# Reading an antibody interface on GrpE

An aspartate sits on a helix of the bacterial co-chaperone GrpE, flanked by arginines, so an approaching antibody meets opposite charges side by side. Here we compare variants of an antibody Fv at this site. All structures are predicted, and every outcome comes from comparing computed interfaces, with nothing measured.

GrpE target: MLEIINQVFSIQLKSNKDNLTLFNRNIDRINHEFEALGFHIINPIGQTYRNEMTDVEANITGDFNEQMKIVKVLKPIVYQKRNDENTLVQKGIIIVE

Starting Fv: VH: EVQLVQSGAEVKKPGESLKISCKGSGYSFNFFSIGWVRQMPGKGLEWMGIIYPKESEVRYSPSFQGQVTISADKSITTAYLQWSSLKASDTAMYYCARTFGGYMPNLLALWGQGTLVTVSS VL: DIVMTQTPLSSPVTLGQPASISCRSSQSLLDSEGYTDLSWLQQRPGQPPRLLIYEADVRDSGVPDRFSGSGAGTDFTLKISRVEAEDVGVYYCMQSLQLPITFGGGTKVEIK

Numbering runs sequentially along each chain, and antibody residues are marked heavy or light. Each trial mutates the incumbent, the best design so far, and is judged against it.

## CDR-H3 and the helix around target D28

Trial 1 makes heavy F100S, and the variant is expected to be a far weaker binder. The phenylalanine lies against target R29 and H32, whereas with serine the Fv cannot be placed reliably. A small polar group probably cannot replace the ring's broad surface.

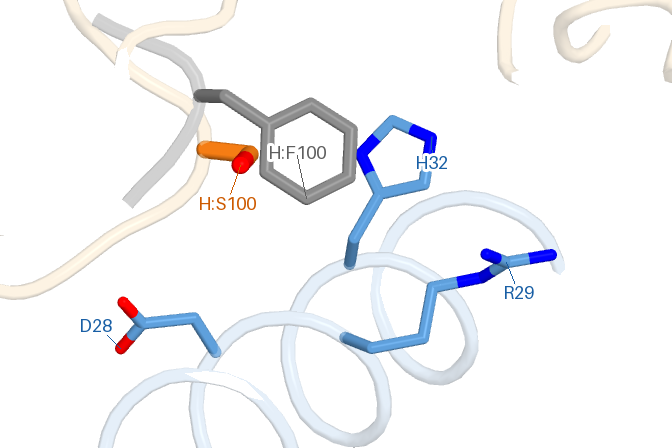
Heavy F100S beside target D28, R29 and H32, with the old side chain gray, the new one orange and target residues blue. Each close-up shows one of several predicted models, with close polar atoms joined by dashes; some don't hold up in repeat predictions, and the text doesn't count them.

In trial 2, heavy F100Y leaves predicted binding about the same. Tyrosine keeps the packing on target R29 and H32 and reaches D28, while heavy S28 gains a hydrogen bond to the backbone of target I41. The ring seems to be what matters, and the incumbent stays.

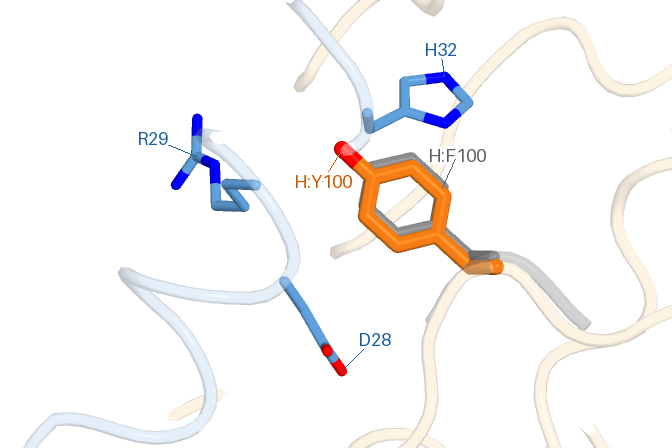
Heavy F100Y with target D28, R29 and H32.

Trial 3, heavy G102P, is expected to give a far stronger binder. Glycine's backbone hydrogen bond to target D28 gives way to proline packing against that residue. Heavy F100 now also touches target D28, heavy Y103 hydrogen-bonds to target Q12, and light Y54 meets target R29, although heavy S28 stops packing against target N43. Proline restricts the backbone and may hold the loop in a shape that suits the helix. This variant becomes the incumbent.

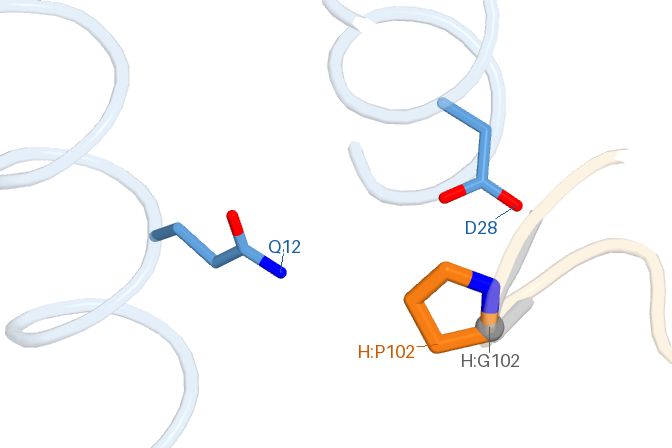
Heavy G102P with target Q12 and D28.

Trial 4 repeats heavy F100S on this background, and again a much weaker binder is expected. The ring's contacts with target D28, R29 and H32 are gone, and no dependable pose emerges. The proline apparently cannot compensate.

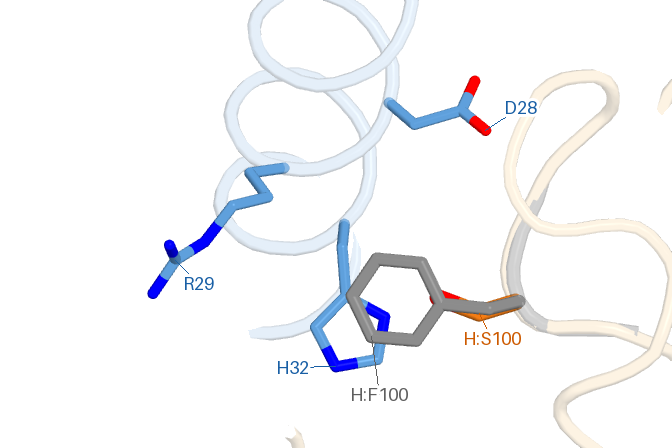
Heavy F100S near target D28, R29 and H32.

Trial 5 pairs heavy P102V with heavy M104L, for an expected tie with the incumbent, which stays. Valine trades proline's packing on target D28 for a backbone hydrogen bond. Leucine, like methionine, rests on target R25 and D28 and bonds to the latter through its backbone. Branched valine is also less flexible than glycine, which fits the idea that restraint helps here.

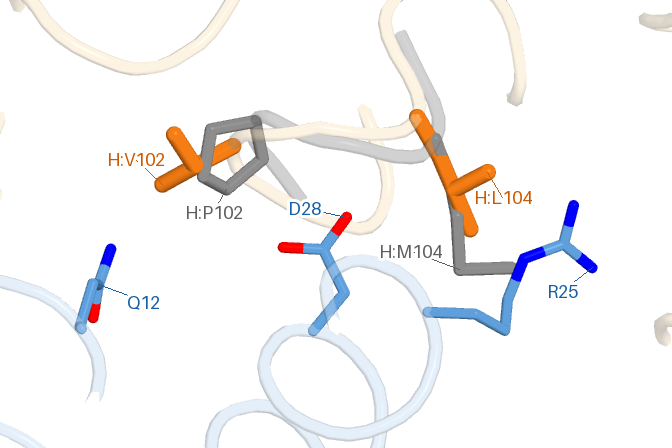
Heavy P102V and M104L with target Q12, R25 and D28.

## CDR-H1 and the other loops around the helix

Heavy Y27F in CDR-H1 and heavy G101P in CDR-H3 make up trial 6, expected to be a far weaker binder. In the incumbent, the tyrosine only grazes target E35 and I42, and the glycine grazes target D28. The variant has no trustworthy pose. Proline may force an unsuitable bend at this position, but the two mutations cannot be separated.

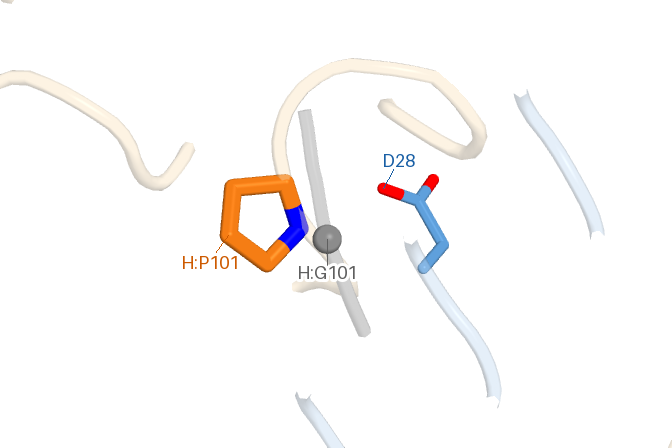
Heavy G101P beside target D28.

Trial 7 combines heavy G26A and heavy R98Y, and the prediction is a far weaker binder. Glycine lightly brushes target H40 and I42, and alanine brushes only H40. At the base of CDR-H3, the arginine forms a salt bridge with target E35, while neutral tyrosine finds no steady partner. Heavy V2 also leaves target H40. The lost charge pair is the likelier cause, though this trial does not isolate it.

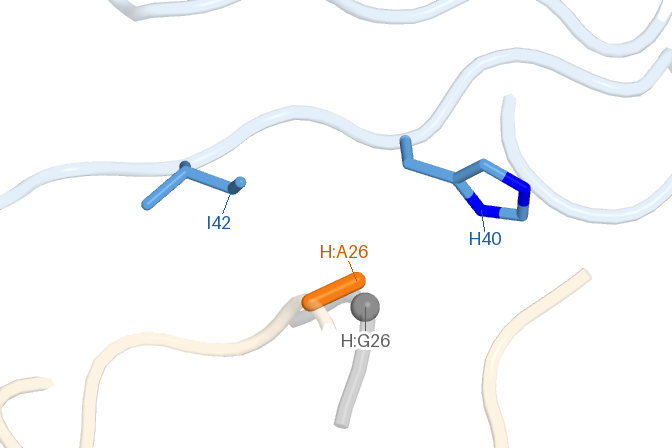
Heavy G26A with target H40 and I42.

With heavy N30Q and light D31S, trial 8 is expected to be a stronger binder. The asparagine has no lasting contact, but glutamine, one carbon longer, hydrogen-bonds to the backbone of target I45 in a loop. In CDR-L1, serine gives up the aspartate's salt bridge and merely skims target R25. Heavy P102 also loses its packing on target D28. The added reach may outweigh these losses, but neither mutation can be credited alone. Both are carried forward.

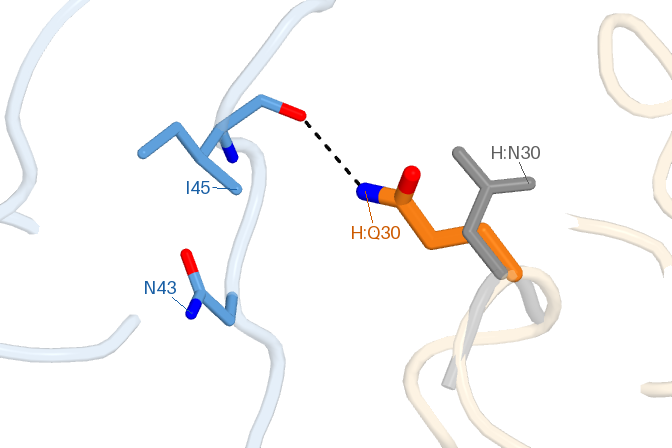
Heavy N30Q with target N43 and I45.

Trial 9 introduces heavy Y27A and light S31W, and a weaker binder is expected. Tyrosine's faint contacts with target E35, I41 and I42 become equally faint alanine contacts with target I42, N43, P44 and Q47, and heavy V2 leaves target E35. Tryptophan settles against target R25, while heavy P102 and M104 gain packing on target D28 and R29, respectively. Added packing is no guarantee of improvement; perhaps the tyrosine supports the shape of CDR-H1.

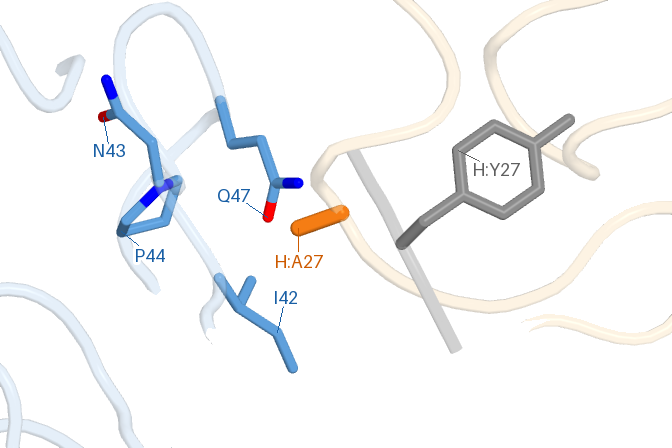
Heavy Y27A with target I42, N43, P44 and Q47, the old binder overlaid on the new pose.

Light S31N, in trial 10, is expected to bind about as well as the incumbent. Both small polar side chains scarcely reach target R25, and serine is retained.

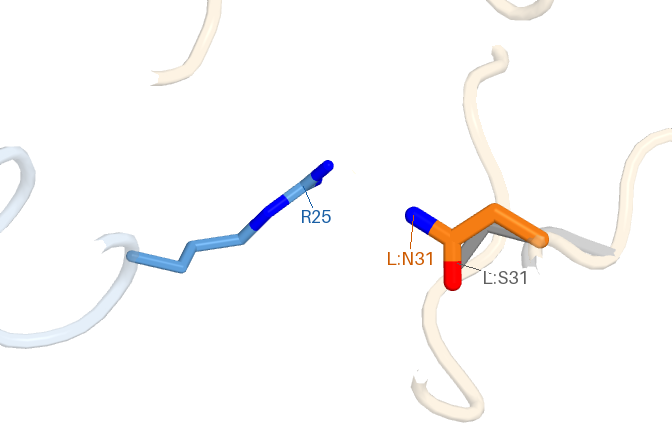
Light S31N beside target R25.

Trial 11 tests heavy Y27R, which is expected to make a weaker binder. Where tyrosine hardly touches the target, arginine packs against target I42 and forms a salt bridge with target D55. However, hydrogen bonds from heavy E1 to target H40 and from heavy S28 to target N43 disappear. Accommodating the new charge pair may pull this edge of the interface out of register.

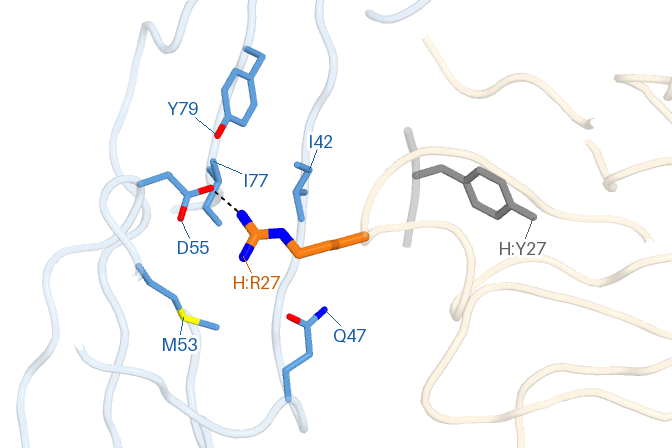
Heavy Y27R with target I42, D55 and nearby residues, the old binder overlaid on the new pose.

## The base and tip of CDR-H3 and their surroundings

In trial 12, heavy T99A is expected to yield a stronger binder, and it joins the incumbent. Neither threonine nor alanine touches the target steadily, so the contacts do not explain the gain.

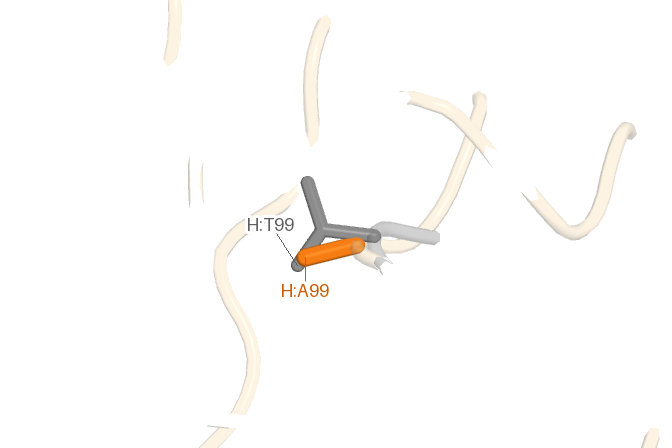
Heavy T99A, with no target residue close enough to draw.

Trial 13 brings together heavy S28I and heavy M104N, for what is expected to be a much weaker binder. Isoleucine lies against target I42 but lacks the hydroxyl that bonds serine to the backbone of target N43. Heavy Q30 and F31 also lose their hold on the target loop at N43 and I45, although heavy E1 gains packing on target K81. Asparagine retains methionine's contact with target R25 and its backbone bond to target D28, but no longer packs against the aspartate. Either mutation could contribute.

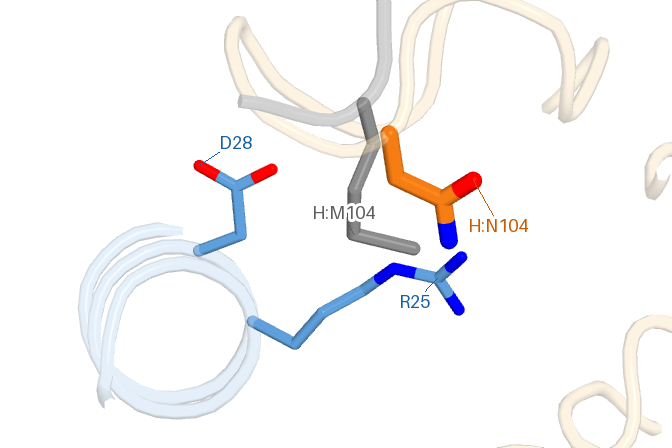
Heavy M104N with target R25 and D28.

Heavy Y103D and light Y54N, in trial 14, are expected to produce a far weaker binder. The heavy tyrosine hydrogen-bonds to target Q12 and N16 and spreads across Q12, N24, I27 and D28. Aspartate keeps the backbone bond to target D28, but its side chain engages only target N24 and brings negative charge near D28. In the light framework, asparagine preserves the hydrogen bond to target R29 without the ring's packing. Heavy F100 and light V58 lose packing too, despite new contacts from heavy Q30 and light E55. Lost aromatic surface and repulsion are both plausible causes.

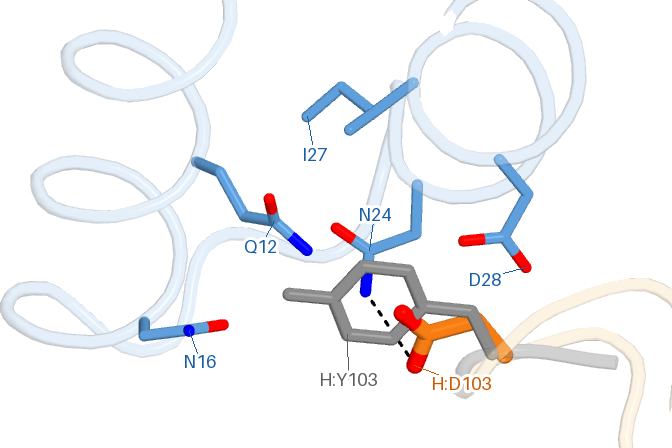
Heavy Y103D with target Q12, N16, N24, I27 and D28.

Trial 15, heavy M104R, leaves expected binding essentially unchanged. Arginine keeps methionine's packing on target R25 and D28 and the backbone bond, despite placing positive charge near R25. That target arginine switches a salt bridge from light E55 to light E33, so nearby acids may soften the repulsion. Methionine stays.

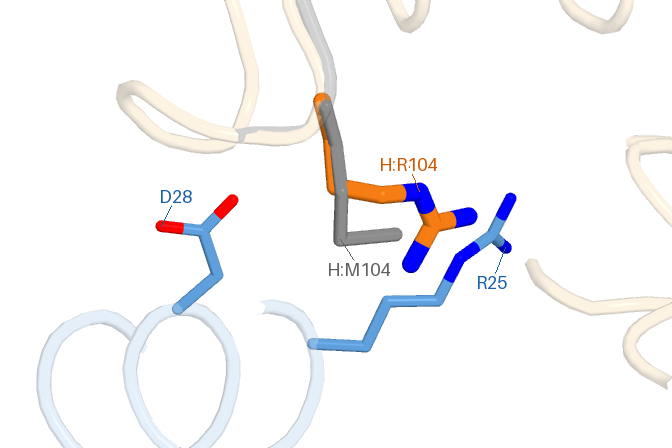
Heavy M104R with target R25 and D28.

For trial 16, heavy R98W, a far weaker binder is expected. The salt bridge to target E35 vanishes, and tryptophan makes no stable contact. Heavy V2 also loses target E35, and heavy S28 loses its bond to target N43. This single mutation suggests that aromatic bulk cannot stand in for the arginine's charge.

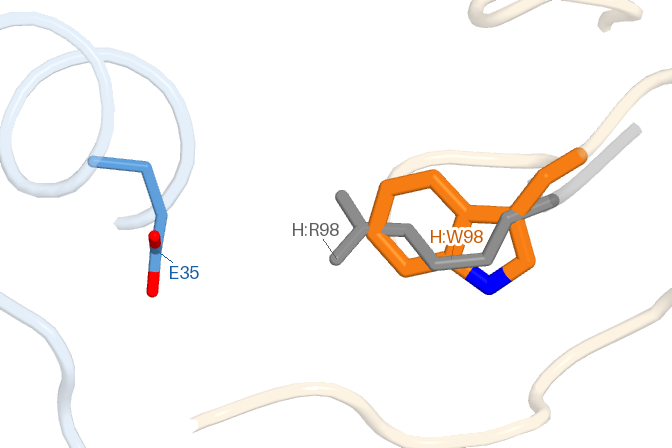
Heavy R98W beside target E35.

## The whole interface

The best design comes from trial 12 and carries heavy N30Q, T99A and G102P with light D31S. Its interface is modelled with confidence, and it is expected to be a far stronger binder than the start.

Final Fv: VH: EVQLVQSGAEVKKPGESLKISCKGSGYSFQFFSIGWVRQMPGKGLEWMGIIYPKESEVRYSPSFQGQVTISADKSITTAYLQWSSLKASDTAMYYCARAFGPYMPNLLALWGQGTLVTVSS VL: DIVMTQTPLSSPVTLGQPASISCRSSQSLLSSEGYTDLSWLQQRPGQPPRLLIYEADVRDSGVPDRFSGSGAGTDFTLKISRVEAEDVGVYYCMQSLQLPITFGGGTKVEIK

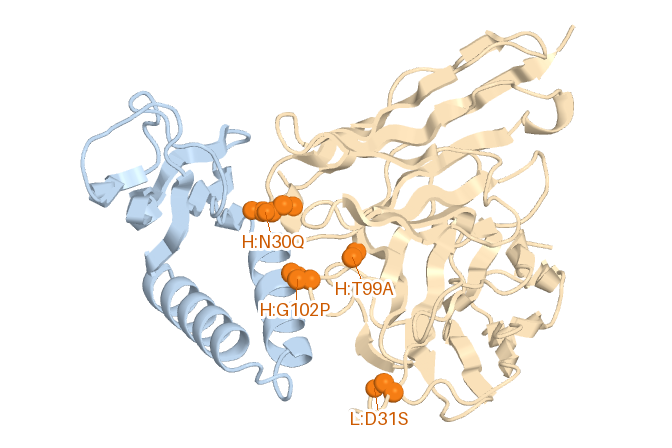
The final complex, with the target pale blue, the binder pale orange and side chains that differ from the start as orange spheres.

The predictions favor a CDR-H3 fitted closely to the target helix. That means arginine at heavy 98 for target E35, an aromatic ring at heavy 100 over target R29 and H32, and probably tyrosine at heavy 103 reaching target Q12 and N16. Alanine is preferred to threonine at heavy 99, and proline to glycine at heavy 102. Heavy 104 accepts side chains that pack against both target R25 and D28.

Around this core, the favored design uses polar heavy S28 and Q30 to bond to the target loop's backbone, with heavy F31 packed alongside and tyrosine kept at heavy 27. Acidic light D37 and E55 answer the target's arginines, light Y54 lies against target R29, and light 31 can be small and neutral. The predictions argue against serine at heavy 100, aromatics at heavy 98 and arginine at heavy 27. Less certainly, because they come in pairs of mutations, they also disfavor proline at heavy 101, an acid at heavy 103 and isoleucine at heavy 28.